Designing a minibinder against a DUF438 domain-containing protein

Target sequence: MVFRENNILYPTLKALLGKGEWLAIKQQEKEFGYYGIEVKDKWRPDVKPIYPYEISEVISEEQLSKIPDYMKKELSKREVKIQPDTYKIYNEKDIALEVGFLNSENLNLIFKYLPIDITYIDENDRVKFYSGGSRLFKRSPSIIGRPVQLCHPPKSVYMVNKILDAFKSGKRDFAEFWIQMGERFVYIKYFALRDEEGNYKGTLEVTQEIGYFKELEGEKRLLDWE

Starting binder sequence: MAQLEYIIENLIDFAEMLLEEIRDPSVRRELRAIIRRLESGDVDEEEAKRLLIRLVRIARREGSKLAAQYASFFSQYMEPEDEEELFRALQ

Co-folded model of the target and the binder:
Amino acid sequence: MVFRENNILYPTLKALLGKGEWLAIKQQEKEFGYYGIEVKDKWRPDVKPIYPYEISEVISEEQLSKIPDYMKKELSKREVKIQPDTYKIYNEKDIALEVGFLNSENLNLIFKYLPIDITYIDENDRVKFYSGGSRLFKRSPSIIGRPVQLCHPPKSVYMVNKILDAFKSGKRDFAEFWIQMGERFVYIKYFALRDEEGNYKGTLEVTQEIGYFKELEGEKRLLDWE
Amino acid sequence: MAQLEYIIENLIDFAEMLLEEIRDPSVRRELRAIIRRLESGDVDEEEAKRLLIRLVRIARREGSKLAAQYASFFSQYMEPEDEEELFRALQ
Repeated sequence: MVFRENNILYPTLKALLGKGEWLAIKQQEKEFGYYGIEVKDKWRPDVKPIYPYEISEVISEEQLSKIPDYMKKELSKREVKIQPDTYKIYNEKDIALEVGFLNSENLNLIFKYLPIDITYIDENDRVKFYSGGSRLFKRSPSIIGRPVQLCHPPKSVYMVNKILDAFKSGKRDFAEFWIQMGERFVYIKYFALRDEEGNYKGTLEVTQEIGYFKELEGEKRLLDWE
Repeated sequence: MAQLEYIIENLIDFAEMLLEEIRDPSVRRELRAIIRRLESGDVDEEEAKRLLIRLVRIARREGSKLAAQYASFFSQYMEPEDEEELFRALQ
């Protein structure tokens, strides 16, 4: 419940309280700092908290009289409203992450536009997820739940198992390959995924075409949409 | 496309692994013809799918374990209706 604290509250309270008010309102959050609870304990009982729905969005006549005349004309032309930022970044469908929030629609869009192919294999060698969008290598939804060994040609299975065993034992944290496939230069990297305690939590495969990156020269610092 | 070239490379591998298992001269001639076709450089996606179905059918009739293994590998690159046809050939 933080409706006592918002971006509009400080300027309004400062204008109303004046310089002669010696009060620190400790009920304000740390972003306001010193408003708030401690001040309330020292204030007279007739002072009440100001809630966001009680704040006027209109400049008072007294405040307006302190503005130069030429600026009053500009203000009336532009009907400027100063409002608290009430935007709620989190909503009910979101999952909280280490930083920020995402829902499934957000995740699908992010993976659709990432310029890499991602496949996540769980700690039991099962394909759990692959990124959508414009993939370098198409994948069928039928691979979800499939043992990763069955996603490789038989001759490659021993190498797949060698990588997985090294990841599970902690001997290696990644394996990488790069190959020329016709006109495309393909980079493939496998990561052992580990929690904060170092426990193996699965394998991430990342695949991307990198021929374009190898040919970049110079710099592009400016937008060139013309 | 990189995917098509990768598919063709693995189709050749599948046919070559079948040649190592199969002794019937007529089947071996068929496998060699498929390999020559795949190596031509002129195989498009639709023909690659047809050649895959042929290889799976050969492997299935000859009792090779490679039929299921390669069908599983190739199915991940196919649209649902093509995947159904592939698994029907495996049955």

The structures and effects described here come from a computational model and are predictions that no experiment has checked.

1. The first mutation is Gln3→Phe, in the binder's first helix. The glutamine rests against the target's Phe137 and Lys138 and hydrogen bonds to the Lys138 backbone. In silico, this mutation should leave affinity about where it is. The phenylalanine touches only Phe137, and the binder shifts on the target. Aromatic packing may roughly make up for the lost hydrogen bond. The starting design remains the current lead.

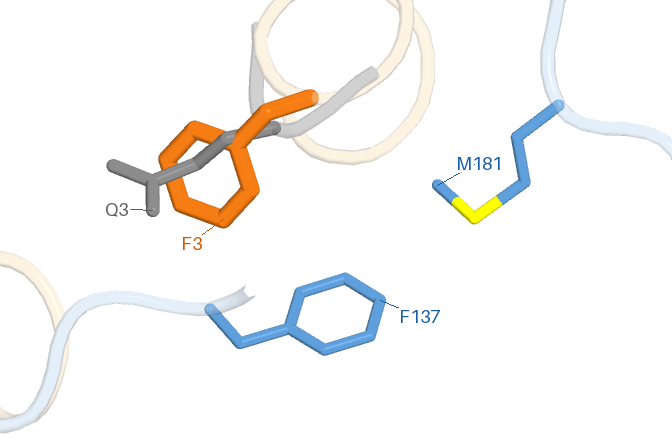
Gln3→Phe near the target's Phe137 and Met181, with the old side chain in gray, the new one in orange and target residues in blue. Dashes in these pictures mark polar contacts in a single prediction; only those that persist from model to model count as bonds in the text.

2. The binder is altered by Tyr77→Glu/Glu83→Thr. Tyr77, in helix 4, lies against the target's Phe137 and Arg139 and hydrogen bonds to the arginine, while Glu83, in helix 5, hydrogen bonds to the target's Ser140 and Ser142. The predicted grip loosens. Glu77 forms a salt bridge with Arg139 but gives up the Phe137 contact, and Thr83 has no lasting partner. The binder also moves, and its Gln3 loses the bond to the Lys138 backbone. The new charge pair apparently cannot cover these losses, though either mutation could be responsible. Neither is kept.

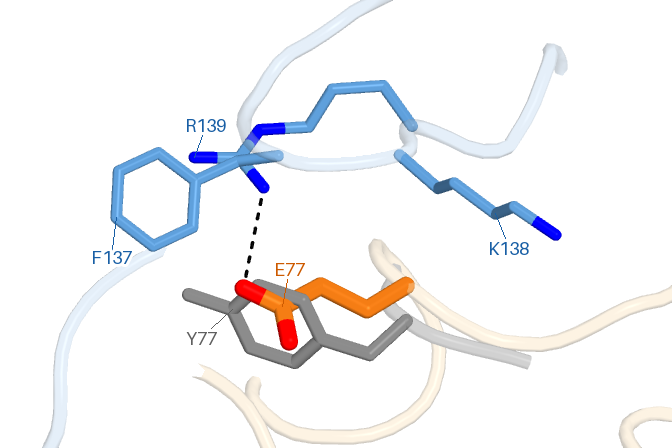
Tyr77→Glu with the target's Phe137, Lys138 and Arg139.

3. Next comes Gln76→Arg, in helix 4. This glutamine packs against the target's Arg139 and Cys151, and hydrogen bonds to Arg139 and the Cys151 backbone. Its own backbone pairs with that of the target's Ser140. The variant's modelled grip on the target weakens. Arginine preserves the packing and the bonds to the target's backbone, but the hydrogen bond to Arg139 gives way to two positive charges sitting close together. That repulsion is the likely cost, and Gln76 stays.

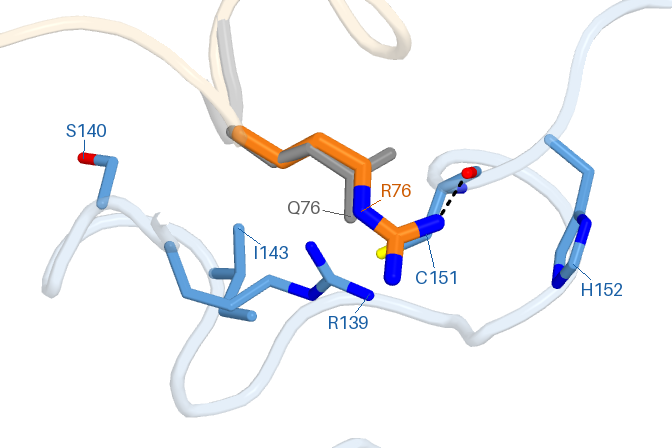
Gln76→Arg among the target's Arg139, Ser140, Ile143, Cys151 and His152.

4. Glu5, in helix 1, hydrogen bonds to the backbone of the target's Gly182. If Glu5→Tyr is introduced, binding is predicted to improve. The tyrosine lies against the target's Met181 and Gly182, and the binder settles into a shifted position. A flat ring suits a methionine and the exposed backbone of a glycine, and covering that surface is probably worth more than a hydrogen bond that competes with water. This variant becomes the current lead.

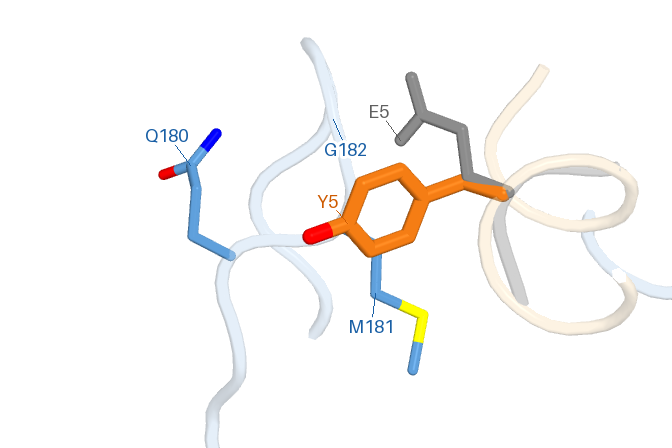
Glu5→Tyr beside the target's Gln180, Met181 and Gly182.

5. Glu84→Trp/Phe87→Met changes two helix 5 residues, neither of which holds a steady contact with the target. Next to the current lead, this variant is expected to bind about equally well. Trp84 finds no partner either, while Met87 reaches the target's Leu13 as the pose changes. The added hydrophobic contact may be too modest to matter, or something else may offset it. The pair is not carried forward.

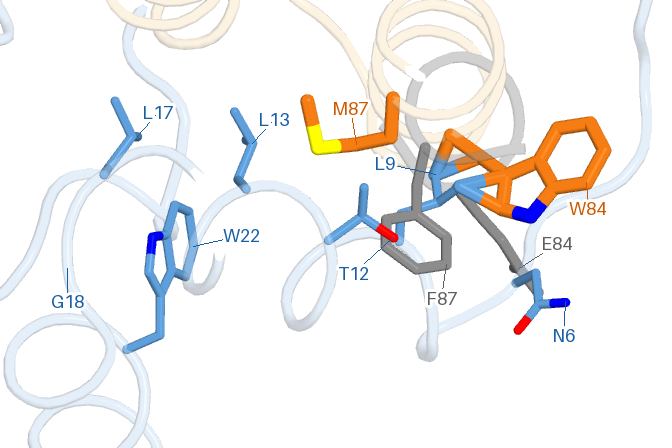
Glu84→Trp/Phe87→Met, with target residues including Leu9, Thr12, Leu13 and Trp22.

6. Tyr77→Phe removes the hydroxyl from a ring that, in the current lead, packs against the target's Phe137 and no longer hydrogen bonds to Arg139. In silico, this should make little difference to affinity. The binder shifts, but phenylalanine keeps the Phe137 contact. The ring therefore seems to be the useful part of this side chain. The current lead retains Tyr77.

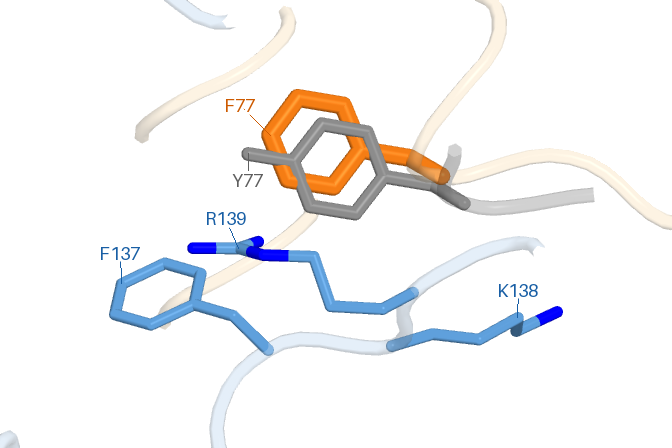
Tyr77→Phe with the target's Phe137, Lys138 and Arg139.

7. The binder is altered by Leu52→Ala, at a helix 3 position with no stable target contact. Its computed grip tightens. The alanine does not touch the target either, but new contacts appear along helix 4. There, Gln69 hydrogen bonds to the backbone of the target's Gln149 and His152, and Tyr70 meets the target's Pro153. A smaller side chain may let the binder's helices settle so that helix 4 fits better. The variant takes over as the current lead.

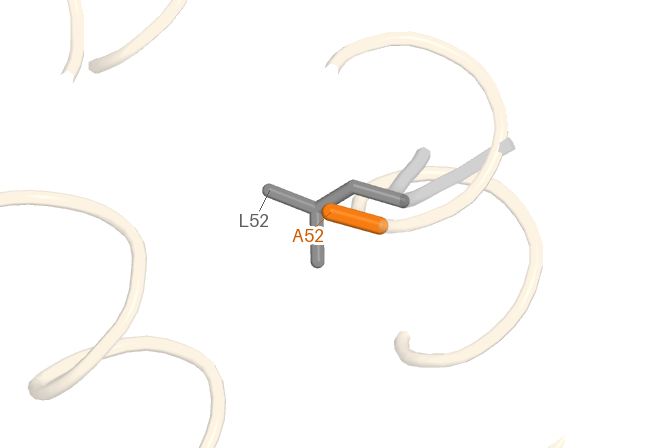
Leu52→Ala, with no target residue near enough to show.

8. Met1→Ser/Arg60→Phe changes the binder's first residue and another in helix 3, both without a consistent target contact. The variant's predicted hold on the target strengthens. Neither new side chain engages the target steadily, so the contacts do not explain the gain, and it cannot be assigned to one mutation. Both join Tyr5 and Ala52 in the current lead.

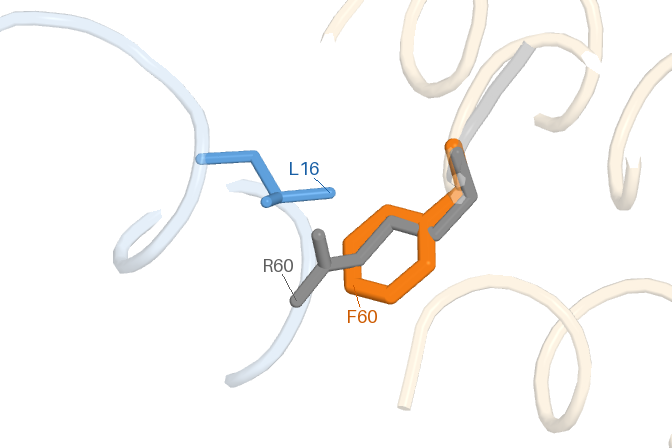
Arg60→Phe and the target's Leu16.

9. In helix 1, Asp13 forms a salt bridge with the target's Lys155, and in helix 5, Phe87 now rests on the target's Leu9. If Asp13→Arg/Phe87→Trp is introduced, binding is expected to weaken sharply. The model can no longer place the binder reliably, so there are no new contacts to read. Arginine would put a positive charge opposite Lys155, and tryptophan might crowd its surroundings, but this variant cannot separate the two effects. It is set aside.

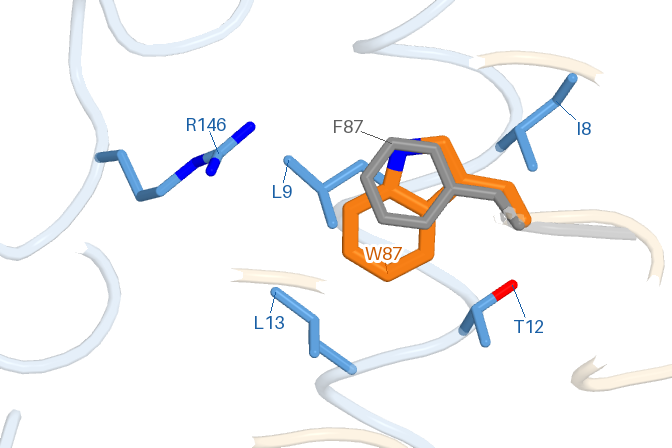
Phe87→Trp overlaid on the current lead's pose, with the target's Ile8, Leu9, Thr12, Leu13 and Arg146.

10. Gln3→Tyr replaces the glutamine that packs against the target's Phe137 and Lys138 and bonds to the Lys138 backbone. Compared with the current lead, the variant is predicted to bind less well. Tyrosine keeps the packing and bonds to the lysine's side chain instead. Elsewhere, the binder's Glu45 gains a salt bridge with Lys138 and its Tyr77 a hydrogen bond to Arg139, while its Ala2 loses touch with the target's Met181. These contacts offer no clear explanation, especially as phenylalanine gave up the same backbone bond without penalty in the starting design. Gln3 stays.

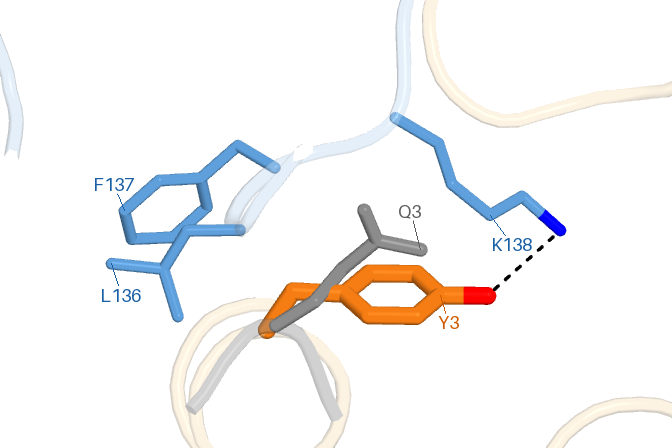
Gln3→Tyr against the target's Leu136, Phe137 and Lys138.

11. Tyr77→Asp puts a short, acidic side chain in place of the ring that sits on the target's Phe137. In silico, this should lower affinity. The aspartate touches the target's Lys138 and leaves Phe137 behind. Phenylalanine was tolerated here, whereas both variants with an acid at this position lost the Phe137 contact and fared worse, which suggests that aromatic packing matters more than matching the nearby positive charges. The mutation is dropped.

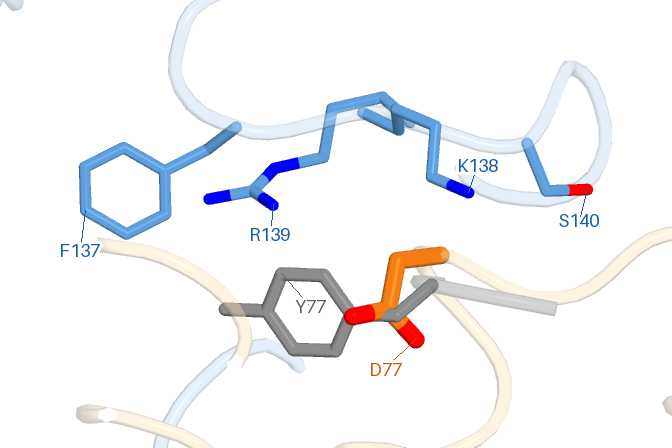
Tyr77→Asp with the target's Phe137, Lys138, Arg139 and Ser140.

12. The binder is altered by Tyr5→Glu/Glu83→Met. Tyr5 covers the target's Met181 and Gly182, and Glu83 hydrogen bonds to its Ser140 and Ser142. The modelled grip becomes much looser. Glu5 returns to bonding with the Gly182 backbone, Met83 merely leans on Ser142, and the binder's Ala2 loses contact with the target's Leu136. Undoing the earlier gain at position 5 probably accounts for part of the drop. Methionine's inability to replace the serine hydrogen bonds may add to it, though that mutation is not tested alone. The current lead stands.

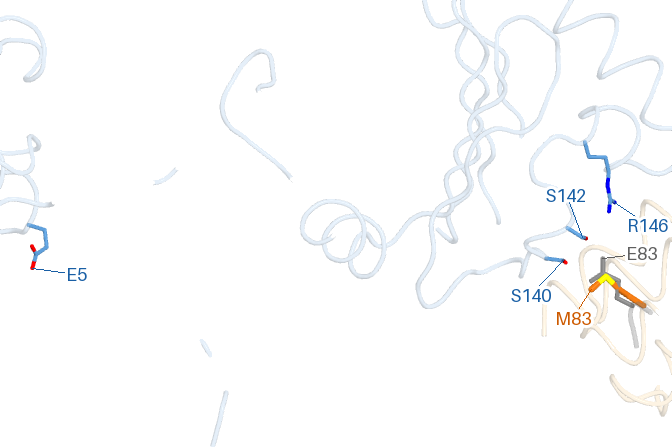
Glu83→Met near the target's Glu5, Ser140, Ser142 and Arg146.

13. Asp13→Arg is now made by itself, replacing the salt-bridge partner of the target's Lys155. The variant's predicted grip weakens greatly. Once again, the model finds no dependable way to seat the binder. This mutation is thus sufficient for a loss like that in variant 9, leaving the effect of Trp87 unknown. Turning attraction to Lys155 into repulsion is the likely reason, and Asp13 is retained.

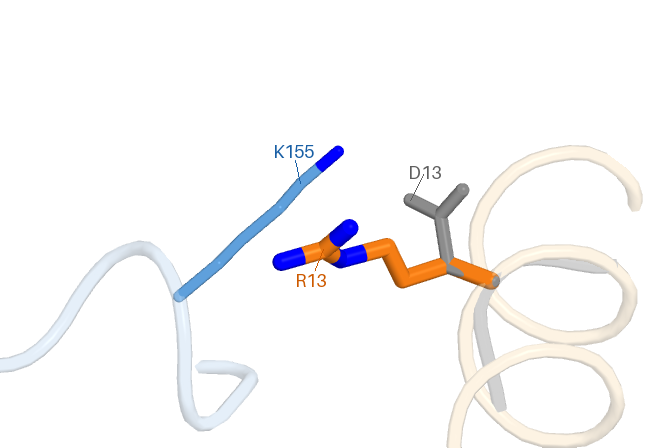
Asp13→Arg overlaid on the current lead's pose, with the target's Lys155.

14. The binder's Phe87 packs against the target's Leu9. If Phe87→Tyr is introduced, computed binding stays about the same. The tyrosine contacts the target's Phe3 instead, apparently trading one hydrophobic neighbor for a comparable one. Along with the earlier methionine variant, this suggests some latitude at position 87. The current lead keeps its phenylalanine.

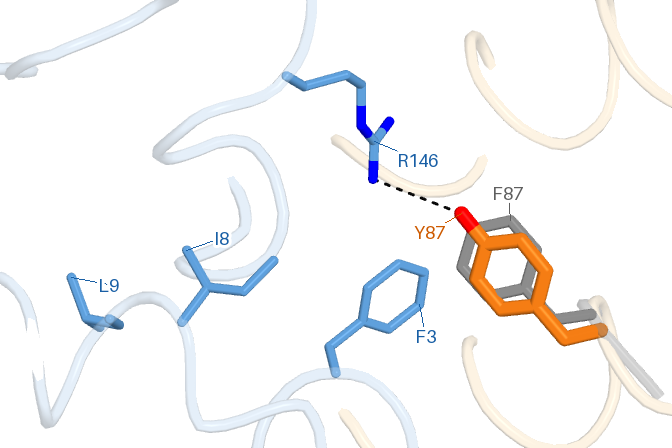
Phe87→Tyr among the target's Phe3, Ile8, Leu9 and Arg146.

15. Glu81→Asp shortens an acidic helix 5 residue that has no regular contact with the target. Next to the current lead, the variant is expected to bind about as well. Asp81 also stays clear of the target. The binder's Glu79 loses its salt bridge with the target's Lys138, but the binder's Lys49 no longer sits close to that same positive charge. The lost attraction and the relieved repulsion may cancel. The mutation is not adopted.

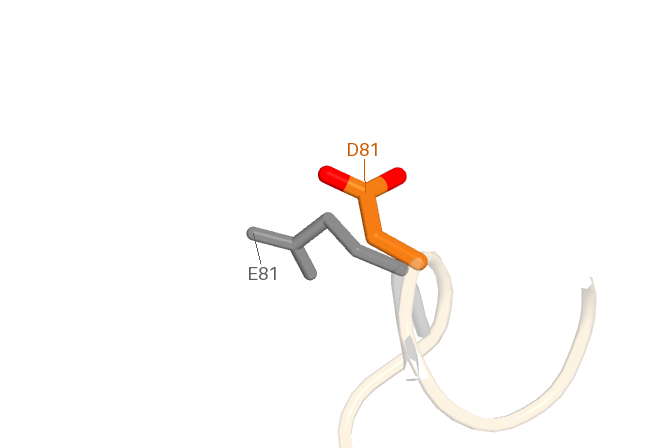
Glu81→Asp, with no target residue near enough to show.

The best design overall is variant 8, which carries Met1→Ser/Glu5→Tyr/Leu52→Ala/Arg60→Phe. It is predicted to bind far better than the starting design, and the model is confident about its interface.

Final binder sequence: SAQLYYIIENLIDFAEMLLEEIRDPSVRRELRAIIRRLESGDVDEEEAKRLAIRLVRIAFREGSKLAAQYASFFSQYMEPEDEEELFRALQ

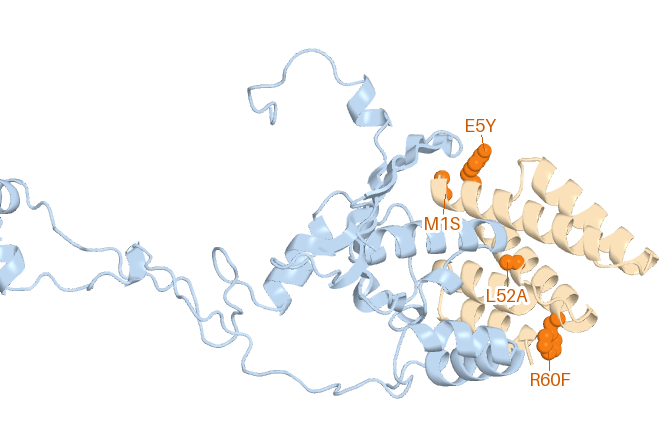
The final complex, with the target in pale blue, the binder in pale orange and side chains that differ from the start as orange spheres.

The predictions favor a binder that meets this target mainly through helices 1 and 4. Aromatic rings suit binder position 5, over the target's Met181 and Gly182, and position 77, where tyrosine or phenylalanine packs on Phe137. Position 13 favors an acid facing Lys155, and position 76 a neutral hydrogen-bonding glutamine beside Arg139. Neither aromatic replacement improves on glutamine at position 3. The binder's Gln69, Tyr70, Ser72 and Phe73 line the target's stretch from Gln149 to Pro154, though none is tested directly.

In helix 5, Glu83 looks worth keeping for its bonds to the target's serines, with the caveat that it is only changed alongside other mutations, and position 87 accepts more than one sizable, mostly nonpolar side chain. Away from the interface, the model prefers alanine to leucine at position 52 and favors Ser1 and Phe60 as a pair. The changes it counsels against are acids in place of the rings at positions 5 and 77, and positive charge opposite the target's Arg139 or, above all, its Lys155.